Substitutions in a minibinder against a glutaredoxin domain-containing protein

The target is a glutaredoxin domain-containing protein from Hyphomicrobiales.

Target sequence: MYASTYSPVVRRPQTADVAVYGSRWCGITMMVRRHLDRAGVPYRFIDWEAHPEARTQLEWIAGGRIGSPTVTIGGQVLVQPSLRELDWALSRAGYR

Starting binder sequence: QEAREITEEDLWNAFYYAYYENGDEDDVKELYEYIKELLKKAGDKKALKEAKKIYKKFLKFIKQ

Predicted starting complex, target first:
């Protein structure tokens, strides 16, 4: 029997798990994207004006009302988060 | 599908949000700098000129 291989930070990087959905030129969305860029958090941006099917799919996942931006972190959906809410969710997901 | 071009309305609304919904004149300036960065990467010199014009108009608007 070997000793536990677990460590307190055994979390795989989840670069593909952060996504920002919204309108490219929405002020809130741009401020969120800038925040993520400055924090070094990799994310995908889905411009739902160019990809309206992505908005519809996200509405199904979120169970209703969404707005620009909506940020997903793993399975968590954040509708128009404040930067503080975003940072808290990122910290819980291991992005720090 | 290609991203649509930024409009004067997009710019005004973004600055309005940054000032009235999110913060102050410093937040407007930070957003303007980010918009410039995006437009420079896109090579959109016309939009850069428009962004500067709308930013200055907005600054005058909030100082009256």
């Amino acid at each position: 029997m070997y000793a536990s291989t677990y460590s307190p930070v055994v979390r795989r990087p989840q670069t593909a798990d952060v996504a920002v959905y919204g309108s490219r030129w929405c002020g809130i969305t741009m401020m969120v994207r800038r925040h993520l860029d400055r924090a070094g958090v990799p994310y995908r941006f889905i411009d739902w004006e160019a990809h309206p099917e992505a908005r519809t799919q996200l509405e199904w996942i979120a169970g209703g009302r969404i707005g620009s931006p909506t940020v997903t972190i793993g399975g968590q959906v954040l509708v128009q988060p404040s930067l503080r809410e975003l940072d808290w969710a990122l910290s819980r997901a291991g992005y720090r | 599908q290609e991203a649509r071009e930024i409009t004067e309305e997009d710019l005004w609304n973004a600055f309005y949000y940054a000032y009235y919904e999110n913060g102050d004149e410093d937040d407007v300036k930070e957003l303007y700098e980010y918009i410039k960065e995006l437009l420079k990467k896109a090579g959109d010199k016309k939009a850069l000129k428009e962004a500067k014009k709308i930013y200055k108009k907005f600054l005058k608007f909030i100082k009256q």

All structures and outcomes here are computed, and none has been tested experimentally.

The first design makes E30W in helix 2 of the binder, where E30 lies against target R34 and forms a salt bridge with it. It is a far poorer predicted binder than the starting design, which remains the current lead. W30 contacts target M31 and R34, but the salt bridge is gone, and binder A3 and Y34 lose contact with target R24 and R34, respectively. A bulky neutral ring probably cannot replace an acid beside this arginine.

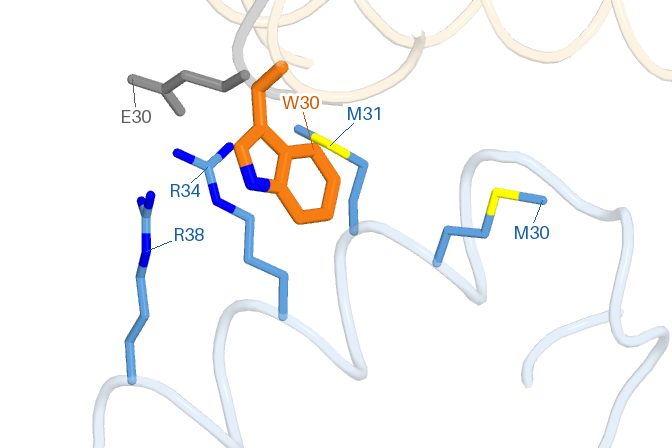
E30W, with the old side chain in gray, the new one in orange and target M30, M31, R34 and R38 in blue. Only one of the repeated predictions is pictured each time, with dashes for its possible hydrogen bonds; a bond that most other predictions lack is treated as absent in the text.

D10E+N22G+K63N alters binder D10, which rests on target W25, N22, which grazes target M31, and K63, which lies outside the interface. The combination is predicted to impair binding. E10 still meets target W25, G22 and N63 make no lasting contact, and binder Q1 leaves target A50. The longer acid may fit less well, or glycine may loosen helix 1.

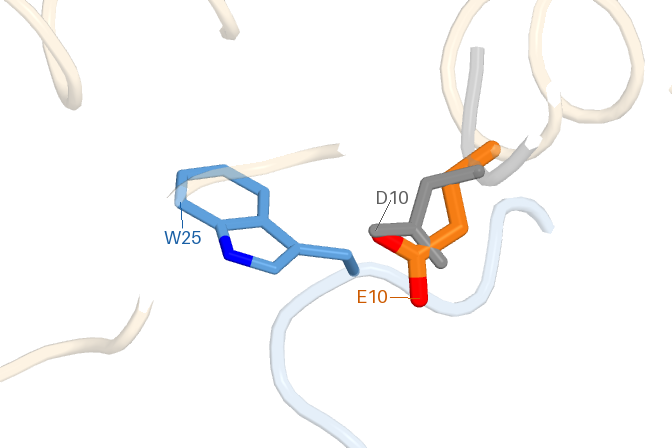
D10E beside target W25.

In R4Y+D27I, the binder's loop residue R4 starts with a backbone hydrogen bond and packing against target W25, plus a salt bridge to target E49. Binder D27 only brushes target M31. This design is expected to be a much weaker binder. It cannot be placed reliably on the target, plausibly in part because tyrosine cannot form the salt bridge.

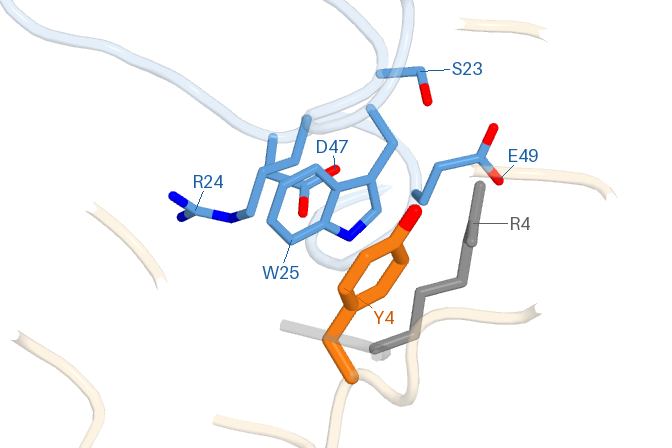
R4Y with target S23, R24, W25, D47 and E49.

L31K replaces a leucine in binder helix 2 that sits against target M30. The substitution is predicted to be strongly deleterious. No well-defined complex emerges, probably because burying a charged lysine against a nonpolar methionine is costly.

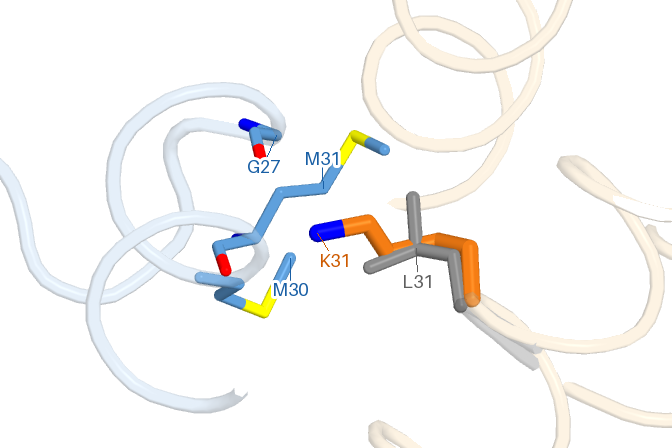
L31K overlaid on the earlier design's pose, with target G27, M30 and M31.

E5Y+Y34Q changes binder E5, which skims target W25, and Y34, whose ring lies across target M30 and R34. The pair is far inferior by the score, and the binding arrangement becomes uncertain. Loss of the broad aromatic surface at binder position 34 is a likely cause, though E5Y may contribute.

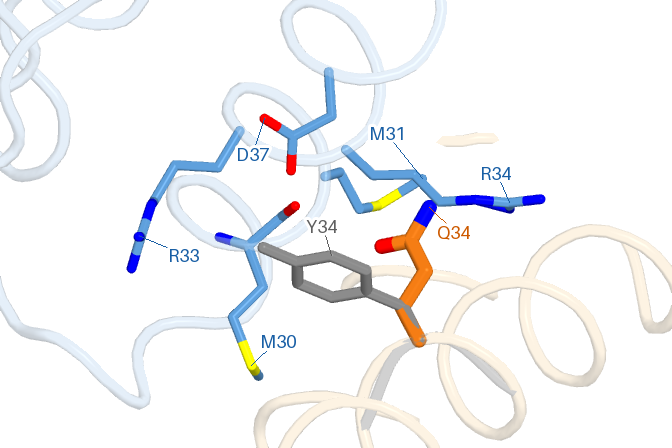
Y34Q overlaid on the earlier design's pose, with target M30, M31, R33, R34 and D37.

A3G+R4K+K57E involves binder A3, which touches target R24, R4, which engages target W25 and E49, and K57, which has no lasting target contact. It is predicted to impair binding greatly. K4 keeps the hydrogen bond and salt bridge but no longer packs against target W25, G3 only grazes target R24 and D47, and binder Q1 loses target A50. The loop may need packing and stiffness as well as the positive charge.

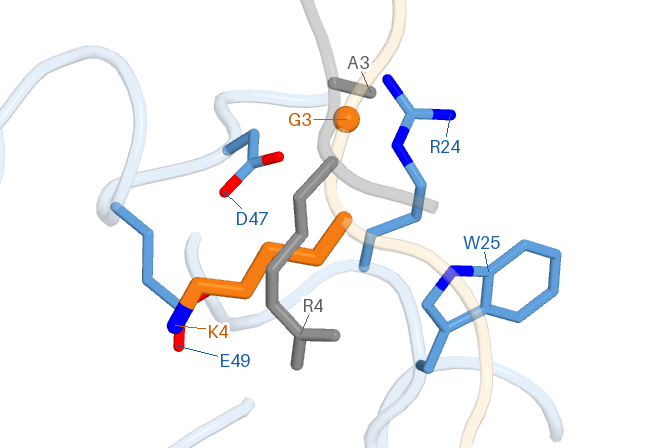
R4K and A3G with target R24, W25, D47 and E49.

R4N+I6F+Y17S replaces the same arginine, along with binder I6, which also lies on target W25, and Y17 in helix 1, which covers target I28 and M31. The result is a much poorer predicted binder, with no dependable position on the target. Asparagine removes a charge, phenylalanine adds bulk and serine removes nonpolar surface, and their effects cannot be separated.

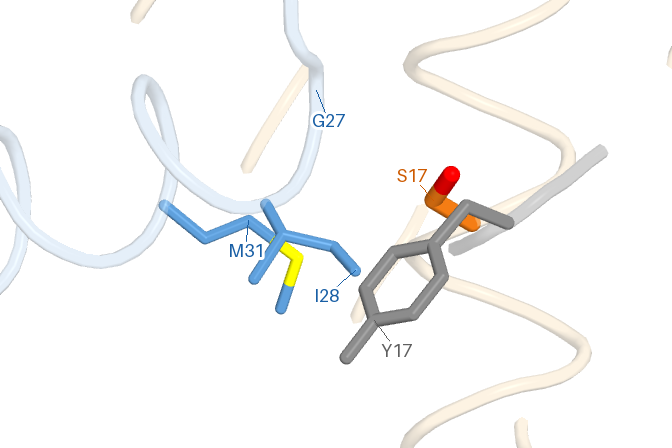
Y17S with target G27, I28 and M31.

D10E+Y17D+Y34F changes binder residues that meet the target at W25, at I28 and M31, and at M30 and R34, respectively. It is far inferior to the current lead by the score. E10 stays on target W25, D17 keeps only target I28, and F34 adds target R33 to the tyrosine's partners. These mixed changes do not identify a cause, although D10E has now appeared in two poorer designs.

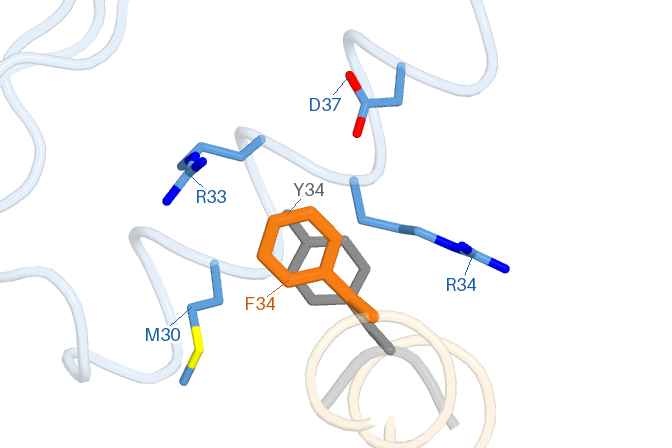
Y34F with target M30, R33, R34 and D37.

A3L+L38R alters binder A3, next to target R24, and L38 in helix 2, which leans on target W25. Much weaker binding is expected. L3 retains target R24 and binder A18 gains contact with target M31, but R38 ends up near target R24 and R33. Repulsion between like charges, together with lost packing on the tryptophan, is the likely explanation.

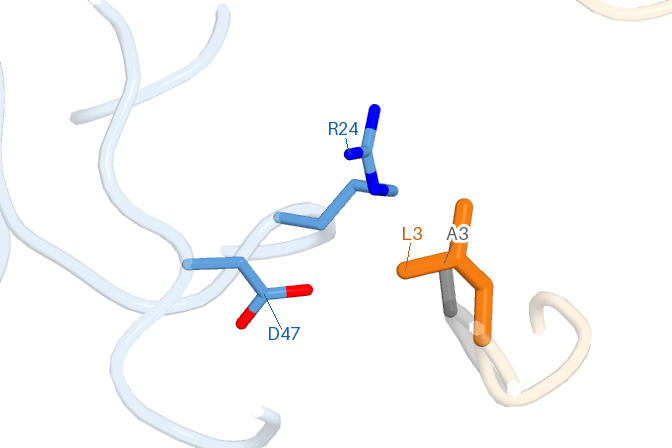
A3L with target R24 and D47.

I6P+A42M changes binder I6, which contacts target W25 from the loop, and A42 in helix 2, which makes no lasting target contact. The pair is predicted to improve binding and becomes the current lead. P6 stays against target W25, and binder M42 and L39 now join it, although Q1 loses target A50. Methionine may help enclose the tryptophan while proline stiffens the loop, but neither is tested alone.

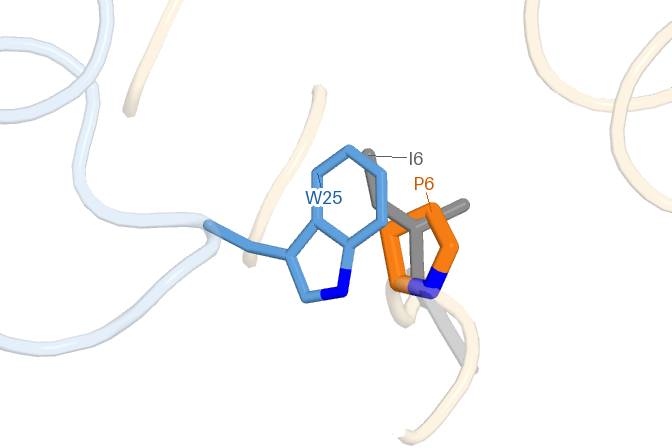
I6P beside target W25.

On this background, Y17F+N22L changes two residues in binder helix 1: Y17, against target I28 and M31, and N22, here against target M31. The pair is predicted to be neutral and is not carried forward. F17 keeps both partners and adds target G27, while L22 remains on target M31. The tyrosine hydroxyl seems dispensable, and a more nonpolar surface here brings no evident gain.

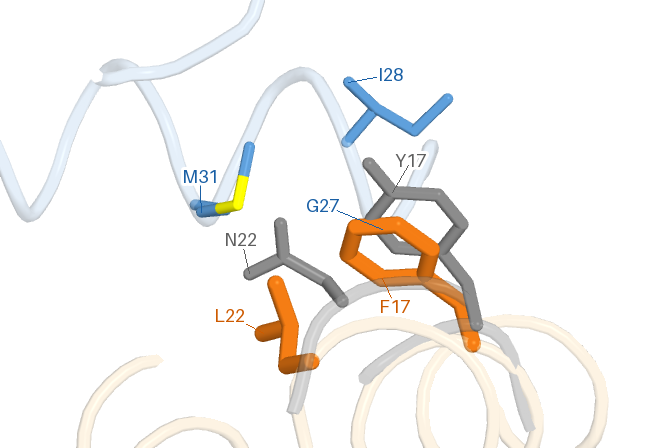
Y17F and N22L with target G27, I28 and M31.

E5D+D10N alters two binder acids near target W25, which E5 just reaches and D10 rests against. This is a far poorer predicted binder, and its placement on the target is unresolved. The charge of D10 or the length of E5 may matter, but the contacts do not explain so large an effect.

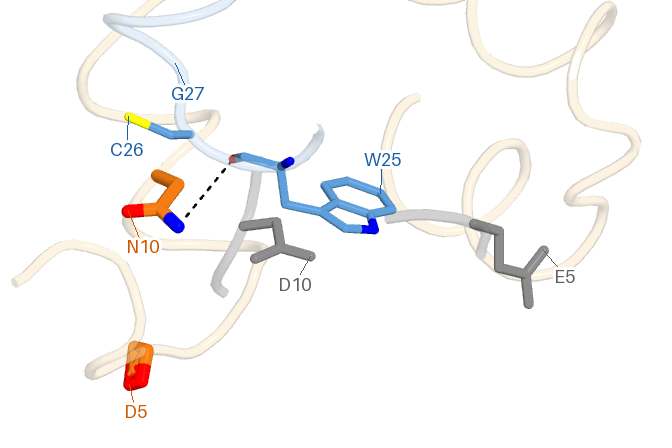
D10N and E5D with target W25, C26 and G27.

A18L+L31F replaces binder A18, in marginal contact with target M31, and L31, which sits on target M30. The combination is predicted to be strongly deleterious. L18 now presses on target M31 and F31 spans target G27, M30 and M31, but binder Y17 loses target M31. The larger side chains may crowd this patch, so added contact need not mean a better fit.

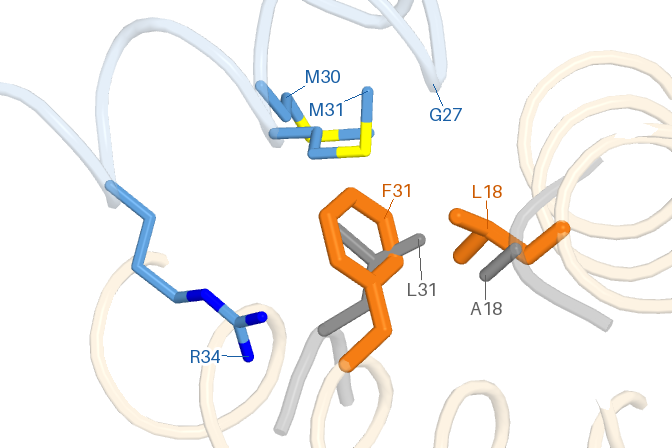
L31F and A18L with target G27, M30, M31 and R34.

Y34F alone removes the hydroxyl from the binder ring lying across target M30 and R34. It is predicted to be beneficial and joins I6P+A42M in the current lead. F34 also reaches target R33, and binder D27 settles against target M31. The less polar ring probably fits better among the methionine and the aliphatic stems of the arginines. This suggests that the earlier D10E+Y17D+Y34F suffered from its other substitutions or its different background.

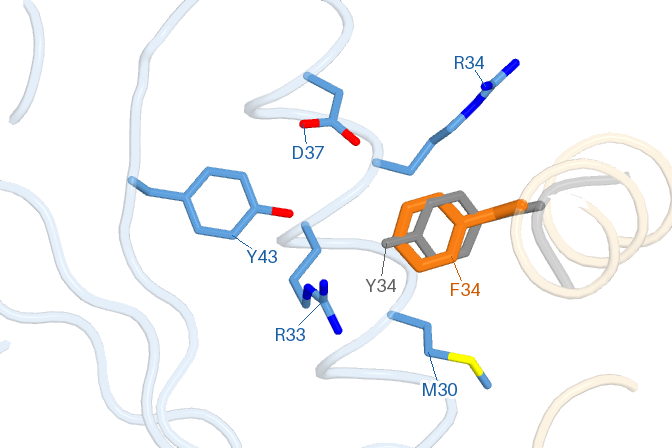
Y34F with target M30, R33, R34, D37 and Y43.

R4K+P6I+F34Y exchanges the binder arginine at target W25 and E49, and restores the starting residues at P6, on target W25, and F34, on target M30, R33 and R34. It is expected to be a much weaker binder. K4 keeps the arginine's contacts and I6 still meets target W25, but Y34 gives up target R33 and binder D27 leaves target M31. Undoing two adopted substitutions plausibly contributes, leaving the role of lysine uncertain.

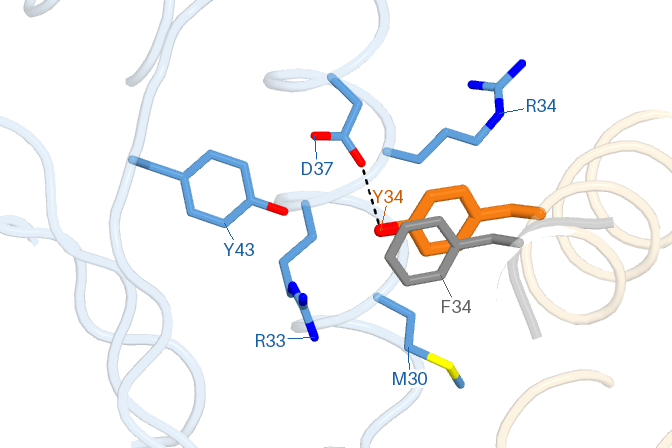
F34Y with target M30, R33, R34, D37 and Y43.

A3P+Y17D+L31M changes binder A3, at target R24, Y17, at target I28 and M31, and L31, at target M30. This design is a better predicted binder and becomes the current lead. P3 keeps target R24, while D17 lies against target G27 and I28 and hydrogen-bonds to the G27 backbone. Binder M31 spreads over target G27, M30 and M31. Binder E30 regains a salt bridge to target R34, and D27 loses target M31. Flexible methionine may fit where a rigid ring would crowd, and proline may steady the loop. D17 lacked this hydrogen bond in the earlier Y17D design, so its value may depend on its neighbors, but no single substitution can be credited.

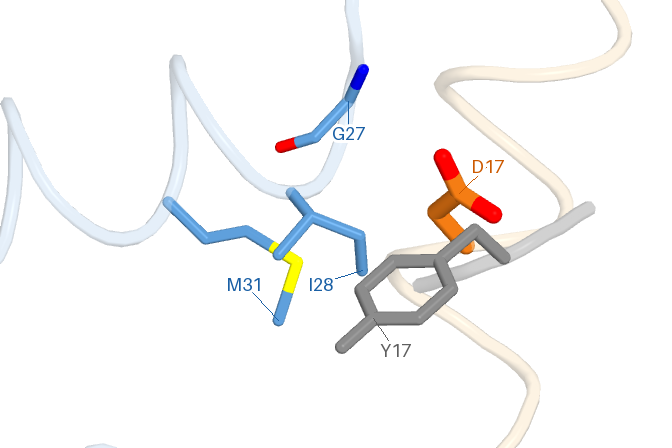
Y17D with target G27, I28 and M31.

The best design overall carries A3P+I6P+Y17D+L31M+Y34F+A42M. It is a far better predicted binder than the starting design, and its interface is modelled with confidence.

Final binder sequence: QEPREPTEEDLWNAFYDAYYENGDEDDVKEMYEFIKELLKKMGDKKALKEAKKIYKKFLKFIKQ

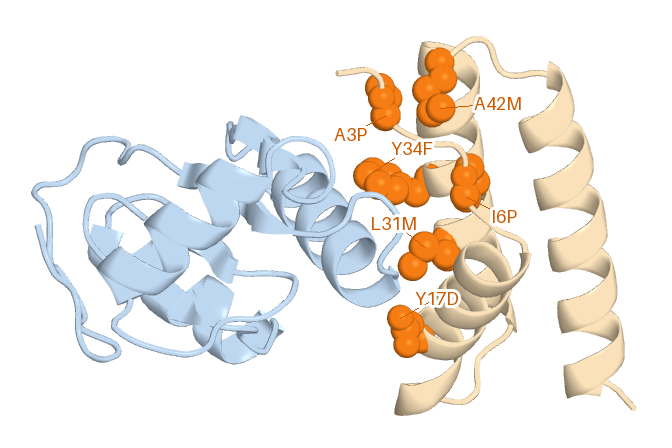
The whole final complex, with the target in pale blue, the binder in pale orange and side chains that differ from the start as orange spheres.

The predictions favor a binder that surrounds target W25 with nonpolar side chains, here P6, L38, L39 and M42, with aspartate retained at position 10. They favor a loop in which binder P3 meets target R24 and R4 supplies a backbone hydrogen bond to target W25 and a salt bridge to target E49. Around target M30 they prefer well-fitted nonpolar groups: methionine at binder position 31, isoleucine at 35 and phenylalanine at 34, the only substitution predicted to help in a test of its own. Acids complete the interface, with binder E30 pairing with target R34 and R38 and, in this context, D17 bonding to the target G27 backbone.

The predictions argue against tryptophan at binder position 30 and lysine at 31. Less certainly, because the evidence comes from combined substitutions, they also disfavor replacing binder R4 or D10, losing the ring at position 34, placing a positive charge at 38 near the target's arginines, and enlarging positions 18 and 31 together.